# Substitutions in a minibinder against a Nocardia DUF4254 protein

The target was a DUF4254 domain-containing protein from Nocardia.

Target sequence: MYTVTAMSATTPFPSCEELLSAVRGHRISAHPLTGLAREFGRMHRRQLHLDEPADRRHRNALIRRVDEWVANHLPPPHPASTLHPESMGTVIDRLAETQVLAFHLLMTIEPSHPSVHKAWYQLAELRDNYTDLTTAVTHRALRLPCTPIP

Starting binder: MSKKESLIDLLIKLAKEAMKGNLDEAIKEIKKVLNSDDDDDDEDEEDRKAAKKMLKYFEAMKKQQ

This is the structural model for those sequences.
Amino acid sequence: MYTVTAMSATTPFPSCEELLSAVRGHRISAHPLTGLAREFGRMHRRQLHLDEPADRRHRNALIRRVDEWVANHLPPPHPASTLHPESMGTVIDRLAETQVLAFHLLMTIEPSHPSVHKAWYQLAELRDNYTDLTTAVTHRALRLPCTPIP
Amino acid sequence: MSKKESLIDLLIKLAKEAMKGNLDEAIKEIKKVLNSDDDDDDEDEEDRKAAKKMLKYFEAMKKQQ
Repeated sequence: MYTVTAMSATTPFPSCEELLSAVRGHRISAHPLTGLAREFGRMHRRQLHLDEPADRRHRNALIRRVDEWVANHLPPPHPASTLHPESMGTVIDRLAETQVLAFHLLMTIEPSHPSVHKAWYQLAELRDNYTDLTTAVTHRALRLPCTPIP
Repeated sequence: MSKKESLIDLLIKLAKEAMKGNLDEAIKEIKKVLNSDDDDDDEDEEDRKAAKKMLKYFEAMKKQQ
């Protein structure tokens, strides 16, 4: 039997603000997920700026580490919860990749170019989606996949 | 204790506001940040450059209204 305080002020997840700051390489909190977000950011920037092949093994290892943390630190799901289709590792990976691309485009092409708009629109959507997802998981309306998948 | 929002999170919030049509407010807020004399030592110079480019993006959107 677990006992979890599911109050809105006490969530097991870092804020999206903490994650996005970590992805940029800024000072991070001690939360293990912000450290992994920093590594996601470093990996995506390296691949983009240095024209290196995608390191799928490294990417998958980071996703697995996030998902293992989640599996070990969340309370048992509520019986009425709905299964979210993506793991937290996949969500953070996509958030990091999108932020890296959005900043890259803003800095390298005309700011008025439609691609800049598209990238920043997508980043804003993913920011909101992360916040909604972690809120729903904290309040046990959703549950995350427990097992790393291929 | 003062709330220390990251510049990245602010840029995303302001971009969202600009996309909803609140361009004048987004421009005001980003100019306020760029004109601040609070110079963080190692705070990311690239983030401030991004904010300057975001301002130009907002100004271009306003001209097309």

All structures and effects on binding described here were computed, not measured.

Round 1. Binder aspartate 44 went to glutamine, aspartate 47 to methionine and methionine 54 to asparagine. On the target, Asp44 had touched His26, Asp47 had a salt bridge to Arg24 and a hydrogen bond to His26, and Met54 had rested against Leu106 and Trp120. Predicted binding after these substitutions was far weaker than for the starting design, which remained the reference. The binder could not be placed reliably, perhaps because it lost polar and hydrophobic anchors together.

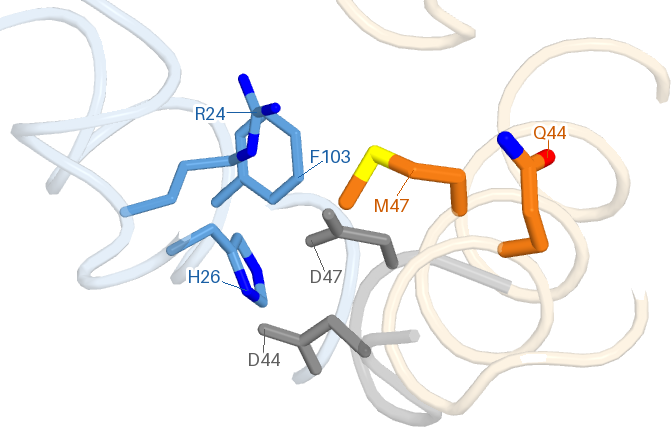
Aspartate 47 to methionine and aspartate 44 to glutamine, with old side chains gray, new ones orange, and target Arg24, His26 and Phe103 blue. In every panel, a dashed line is a polar contact in that particular model; the text follows the consensus of the predictions, so the two can differ.

Round 2. Aspartate 9, in the binder's first helix, became tyrosine. It had formed a salt bridge with target Arg127 while lying close to the like-charged Glu17. The computed verdict was inconsequential, and the reference stood. The ring contacted target Cys16, Glu17, Leu20 and Arg127. Broader packing and relief of repulsion may have offset the lost salt bridge.

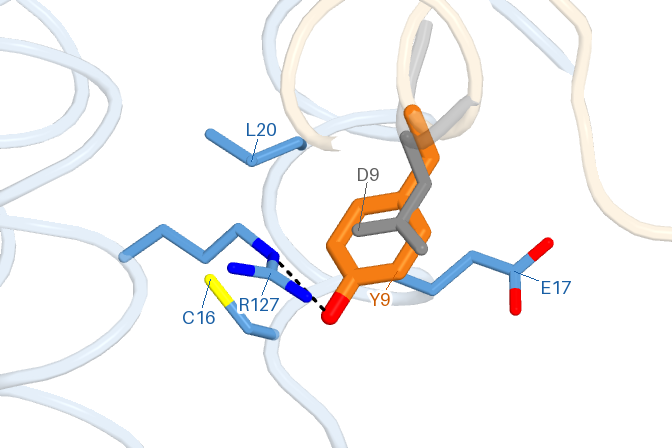
Aspartate 9 to tyrosine, with target Cys16, Glu17, Leu20 and Arg127.

Round 3. Binder aspartate 9 went to asparagine, isoleucine 12 to arginine and lysine 49 to tryptophan. Asp9 had paired with target Arg127, Ile12 had nestled among Trp120, Leu123, Ala124 and Arg127, and Lys49 had grazed Met107. Predicted binding moved sharply downward, and the set was dropped. No dependable complex emerged. A long cation in a largely hydrophobic site beside Arg127 was a plausible cause, though it was not tested alone.

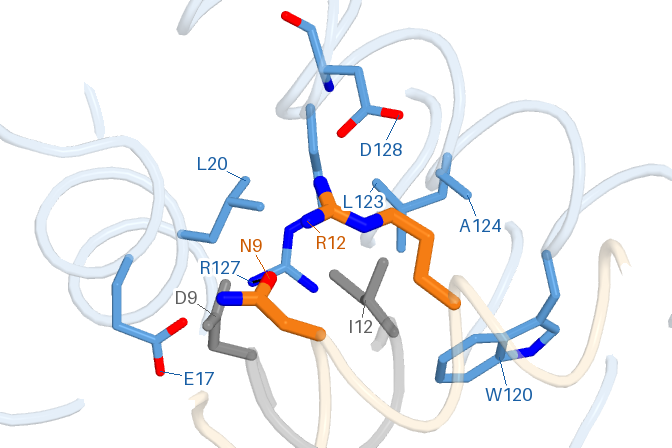
Isoleucine 12 to arginine and aspartate 9 to asparagine, with target Glu17, Trp120, Leu123, Ala124 and Arg127.

Round 4. In the binder's third helix, lysine 49 went to isoleucine, alanine 50 to glycine and lysine 53 to arginine. Lys49 had brushed target Met107, Ala50 had faced Phe103, and Lys53 had lain along Leu106 and Met107. Carrying these, the binder was expected to attach about as firmly, so the reference stood. Ile49 met target Met107, and Arg53 hydrogen-bonded to the backbone of Leu106 and Ile109, while Gly50 made only faint contact. Gains and losses may have cancelled.

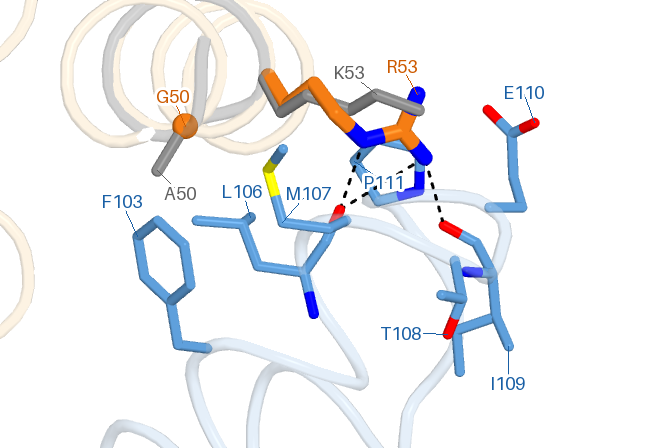
Lysine 53 to arginine and alanine 50 to glycine, with target Phe103, Leu106, Met107, Ile109 and Pro111.

Round 5. Binder glutamate 5 went to asparagine, isoleucine 12 to serine and lysine 53 to methionine. Glu5 had skimmed target Glu17, Ile12 had filled the site by Trp120, and Lys53 had touched Leu106 and Met107. The predicted effect was much weaker binding, and none was kept. Ser12 retained target Trp120 and Leu123 but lost Ala124 and Arg127, while Met53 traded Met107 for Pro111. As in round 3, a polar residue at 12 was the leading suspect.

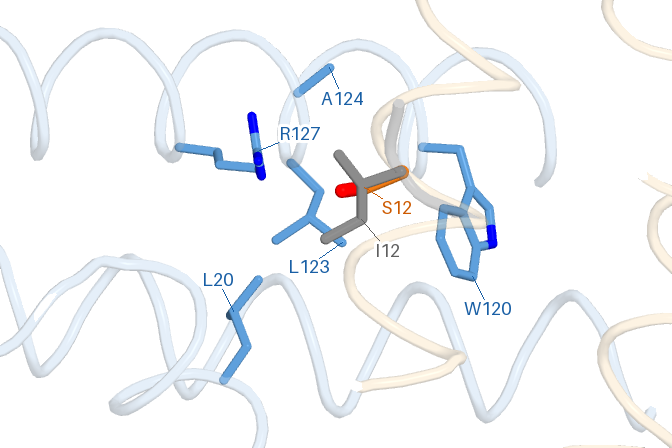
Isoleucine 12 to serine, with target Leu20, Trp120, Leu123, Ala124 and Arg127.

Round 6. Binder methionine 19 and aspartate 44 each went to glutamine, and alanine 50 to phenylalanine. Met19 had touched target His117, Trp120 and Tyr121, Asp44 had met His26, and Ala50 had faced Phe103. Modelled binding afterwards was weaker, and the reference stayed. Phe50 added target Met107, but Gln19 lost Trp120, Gln44 drifted free, and binder Asp47 lost its hydrogen bond to His26. Loosening around target His26 may have outweighed the added packing.

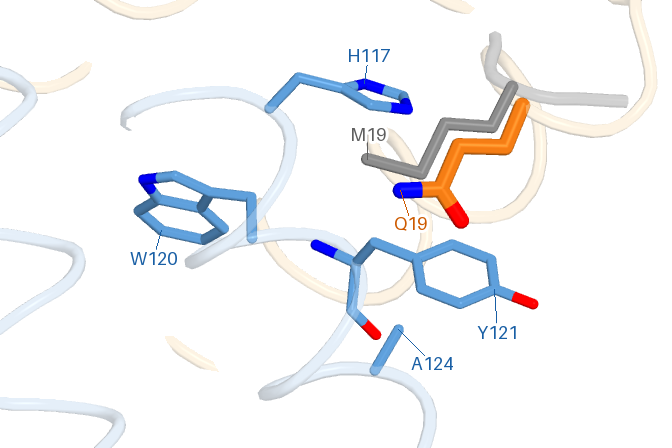
Methionine 19 to glutamine, with target His117, Trp120, Tyr121 and Ala124.

Round 7. Alanine 60, late in the binder's third helix and resting on target Ser112, became lysine. The predicted verdict was detrimental, so alanine stayed. Lys60 formed a salt bridge with target Glu110 in place of the Ser112 contact. An exposed ion pair may have been worth less than the close fit of a small side chain.

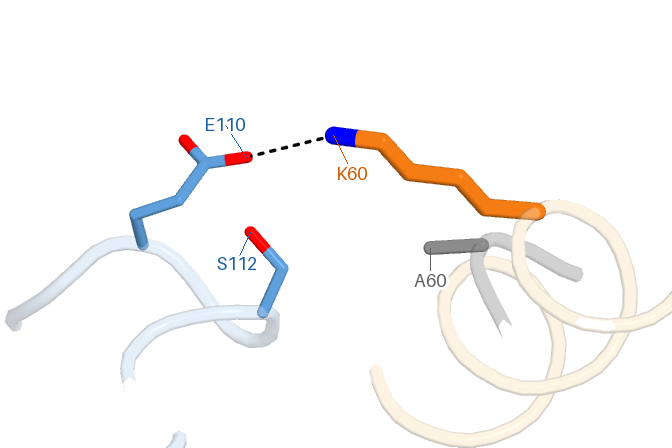
Alanine 60 to lysine, with target Glu110 and Ser112.

Round 8. Binder isoleucine 8 went to valine, alanine 15 to glutamine and aspartate 44 to serine. Ile8 had touched target Arg24, His26 and Phe103, Ala15 had grazed Trp120, and Asp44 had met His26. The computed direction for binding was downward, and the set was discarded. Gln15 reached target Trp120, but binder Met19 lost that ring, and both Val8 and Ser44 let go of His26. Poorer coverage of that histidine was again a possible cause.

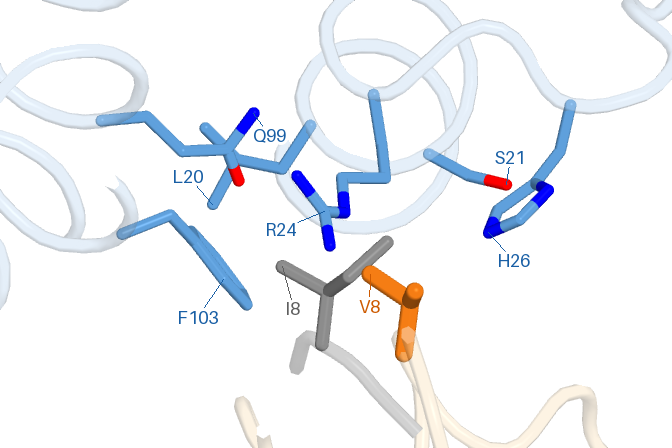
Isoleucine 8 to valine, with target Leu20, Arg24, His26 and Phe103.

Round 9. Tyrosine 57, in the binder's third helix, became methionine. It had leaned on target Pro111 and His117 and hydrogen-bonded to the latter. With methionine, the binder was predicted to attach more firmly, and this became the reference. Met57 contacted target Val116 and His117, and binder Ala15 settled against Trp120. A flexible nonpolar chain probably fitted better than the rigid ring, enough to outweigh the lost hydrogen bond.

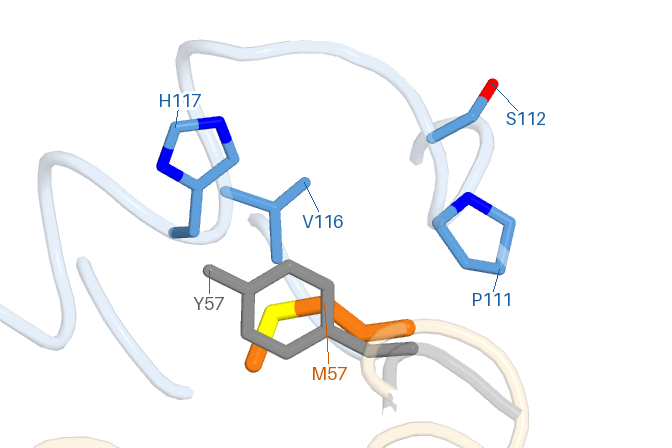
Tyrosine 57 to methionine, with target Pro111, Ser112, Val116 and His117.

Round 10. Binder lysine 13 went to glutamate, alanine 15 to glycine and alanine 50 to isoleucine. Lys13 had sat beside the like-charged target Arg127, Ala15 against Trp120 and Ala50 against Phe103. The expected effect was weaker binding, so the Met57 reference stood. Glu13 gained a salt bridge to target Arg127 and Ile50 kept Phe103, but binder Gly15 and Leu11 lost Trp120, and Asp47 lost its hydrogen bond to His26. Those losses, and glycine's poor helix propensity, may have dominated.

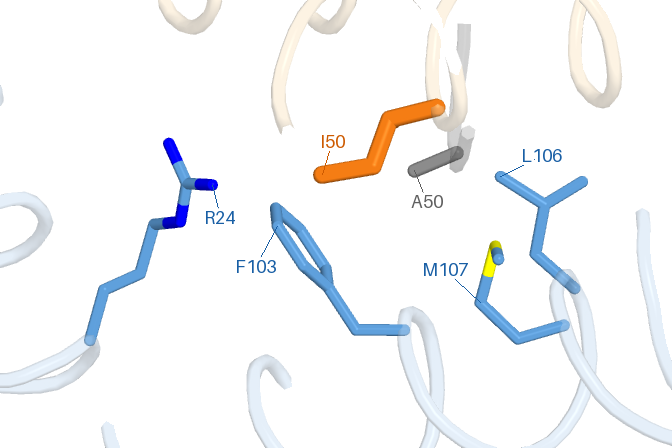
Alanine 50 to isoleucine, with target Arg24, Phe103, Leu106 and Met107.

Round 11. Glutamate 5, in the binder's opening loop and only just reaching target Glu17, became glutamine. Predicted binding after the substitution was about the same, and it was not kept. Gln5 stayed equally marginal, so there was probably little repulsion to relieve.

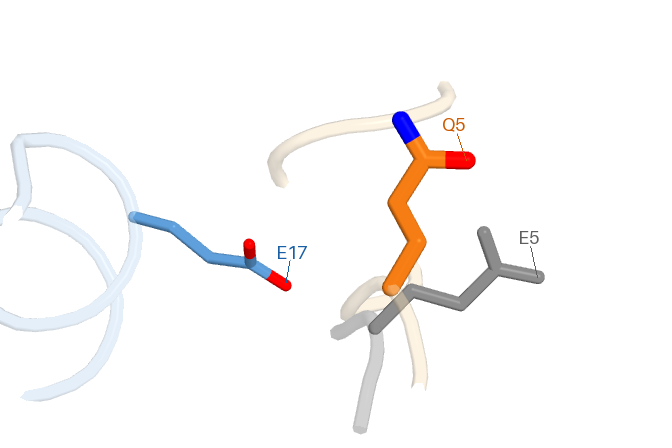
Glutamate 5 to glutamine, with target Glu17.

Round 12. Binder lysine 16 went to glutamate, lysine 53 to arginine and glutamine 64 to valine. Lys16 had touched target Ala124 and paired with Asp128, Lys53 had lain on Leu106 and Met107, and Gln64 had brushed Ser112. The modelled verdict was inconsequential, leaving the reference unchanged. Glu16 paired with target Arg127 but sat near Asp128, Arg53 repeated its backbone hydrogen bonds, and Val64 made no lasting contact. The adjacent opposite charges on the target seemed to offer position 16 a partner either way.

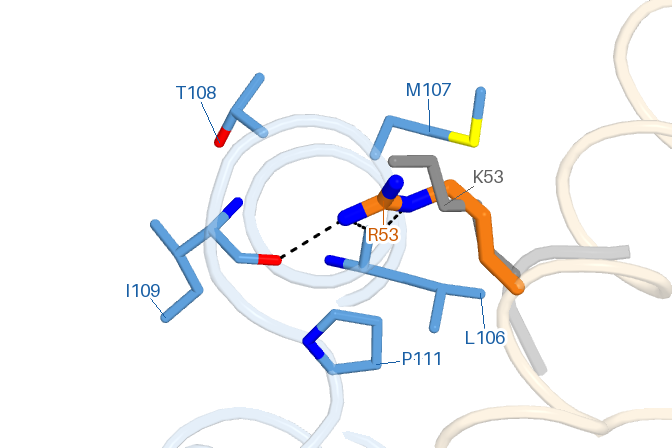
Lysine 53 to arginine, with target Leu106, Met107, Ile109 and Pro111.

Round 13. Glutamate 43, in the binder's acidic loop and touching target His26 in the reference, became arginine. Computed binding showed no clear movement, and glutamate stayed. Arg43 did not engage the target, which suggested that the original contact had contributed little.

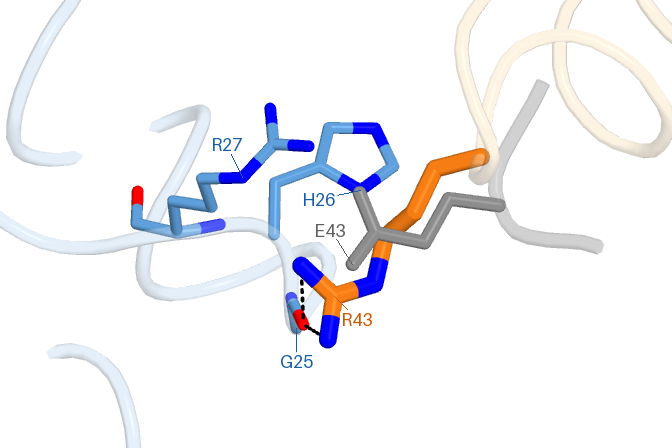
Glutamate 43 to arginine, with target Gly25, His26 and Arg27.

Round 14. Binder glutamate 5 went to histidine, isoleucine 8 to leucine and aspartate 9 to tyrosine. Glu5 had skimmed target Glu17, Ile8 had touched Leu20, Arg24 and Phe103, and Asp9 had paired with Arg127. This variant was expected to attach with about equal firmness and was not adopted. His5 hydrogen-bonded to target Glu17, Leu8 traded Arg24 for Gln99, and Tyr9 sat as in round 2, while binder Ser6 lost packing against Glu17. The contacts appeared rearranged more than improved.

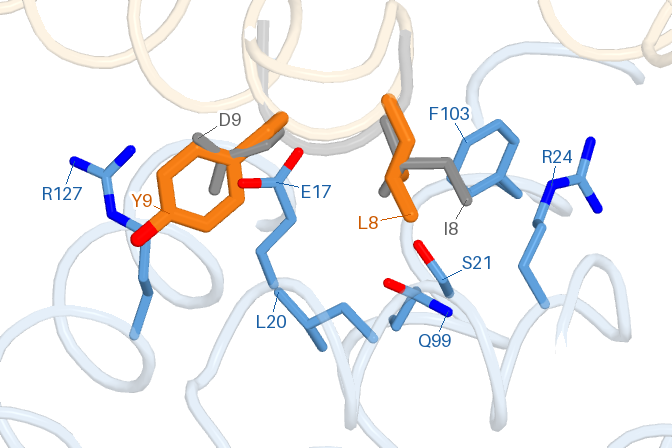
Isoleucine 8 to leucine and aspartate 9 to tyrosine, with target Glu17, Leu20, Arg24, Gln99, Phe103 and Arg127.

Round 15. Binder lysine 49, in slight contact with target Met107, became tyrosine. Binding was predicted to get neither stronger nor weaker, so lysine stayed. The ring lay against Met107, and binder Glu46 paired with target Arg24. These added contacts did not explain the flat result.

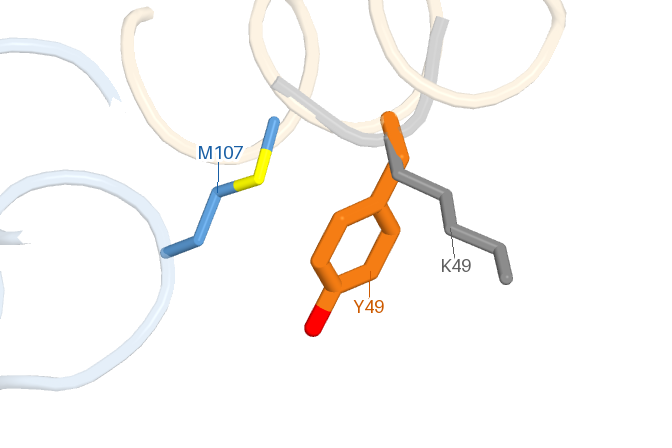
Lysine 49 to tyrosine, with target Met107.

Round 16. Binder aspartate 9 went to tyrosine, isoleucine 12 to valine and methionine 19 to glutamine. Asp9 had paired with target Arg127, Ile12 had occupied the Trp120 site, and Met19 had touched His117 and Tyr121. Predicted binding afterwards was stronger, and all three joined Met57 in the new reference. Tyr9 covered target Cys16, Glu17, Leu20 and Arg127, Val12 kept isoleucine's partners and added Leu20, and Gln19 retained only Tyr121. Binder Ser6 gained a hydrogen bond to target Ser21, while Asp42 and Asp44 gained salt bridges to Arg27 and Arg24 respectively. The smaller valine may have let the helix reseat, but no substitution could be credited alone, and Tyr9 by itself had been neutral.

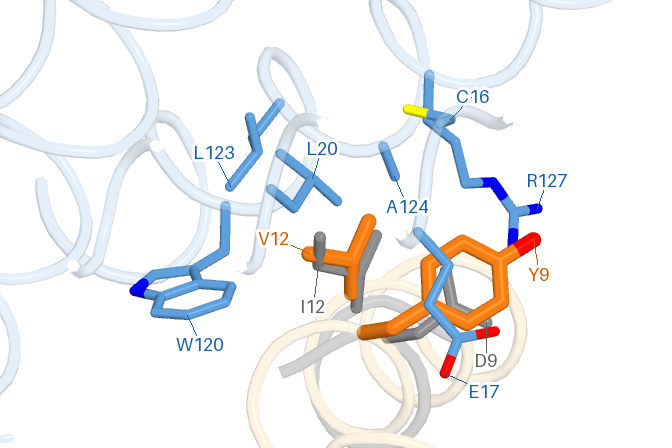
Isoleucine 12 to valine and aspartate 9 to tyrosine, with target Cys16, Glu17, Leu20, Trp120, Leu123, Ala124 and Arg127.

Round 17. Binder lysine 16 went to arginine, lysine 49 to glutamine and lysine 53 to asparagine. Lys16 had paired with target Asp128, Lys49 had touched Met107, and Lys53 had met Leu106 and Met107. The computed verdict was inconsequential, and the lysines stayed. Arg16 and Gln49 preserved their contacts, while Asn53 gave up target Met107 and hydrogen-bonded to the Leu106 backbone. Binder Asp42 lost its salt bridge to target Arg27, apparently at little net cost.

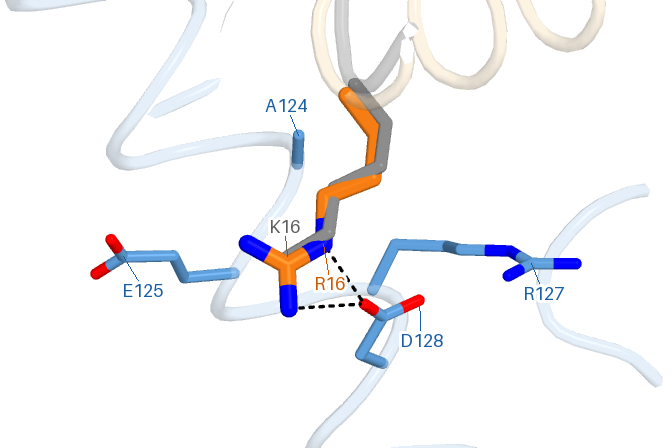
Lysine 16 to arginine, with target Ala124, Glu125, Arg127 and Asp128.

Round 18. Binder glutamine 19 went to glutamate, aspartate 42 to lysine and aspartate 47 to serine. Gln19 had touched target Tyr121, Asp42 had paired with Arg27, and Asp47 had held Arg24 and His26. Predicted binding turned steeply downward, and the set was rejected. Glu19 hydrogen-bonded to target His117, but Lys42 disengaged, Ser47 only grazed His26, and binder Asp44 lost its salt bridge to Arg24. Stripping acidic partners from this basic patch was the probable cause.

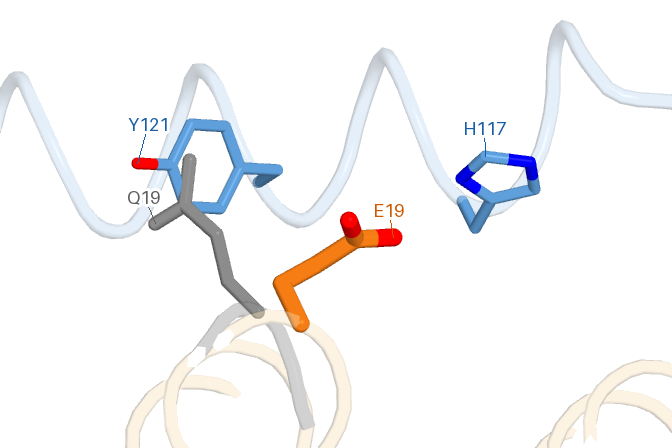
Glutamine 19 to glutamate, with target His117 and Tyr121.

The best design was the round 16 reference, carrying Tyr9, Val12, Gln19 and Met57. It had a confidently modelled interface and was predicted to bind far better than the start.

Final binder: MSKKESLIYLLVKLAKEAQKGNLDEAIKEIKKVLNSDDDDDDEDEEDRKAAKKMLKMFEAMKKQQ

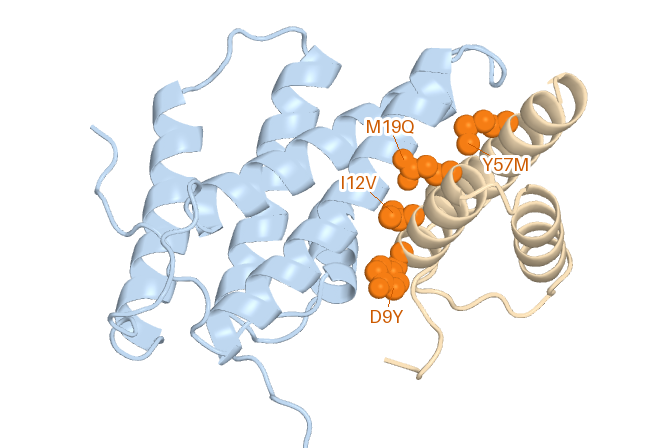
The final complex, with the target pale blue, the binder pale orange, and side chains that differ from the start as orange spheres.

The predictions favored a nonpolar core around target Leu20, Phe103, Leu106 and Trp120, covered by binder Ile8, Leu11, Val12, Ala15, Ala50 and Met54. Position 12 suited a branched hydrophobic residue, and variants with serine or arginine there fared very poorly. Methionine at 57, against target Val116 and His117, gave the only gain isolated to one substitution. Tyr9, Val12 and Gln19 showed a predicted gain only as a set.

The predictions also favored acidic partners for target Arg24, His26 and Arg27, especially binder Asp47 and Asp44. Every variant replacing either lost ground, as did those replacing Ala15 or enlarging Ala50, although always alongside other substitutions. Alanine at 60 was preferred to lysine. Binder positions 5, 16, 43, 49 and 53 tolerated several changes without predicted gain. The models argued against trading close packing or the acidic anchors for an extra salt bridge or hydrogen bond at the rim.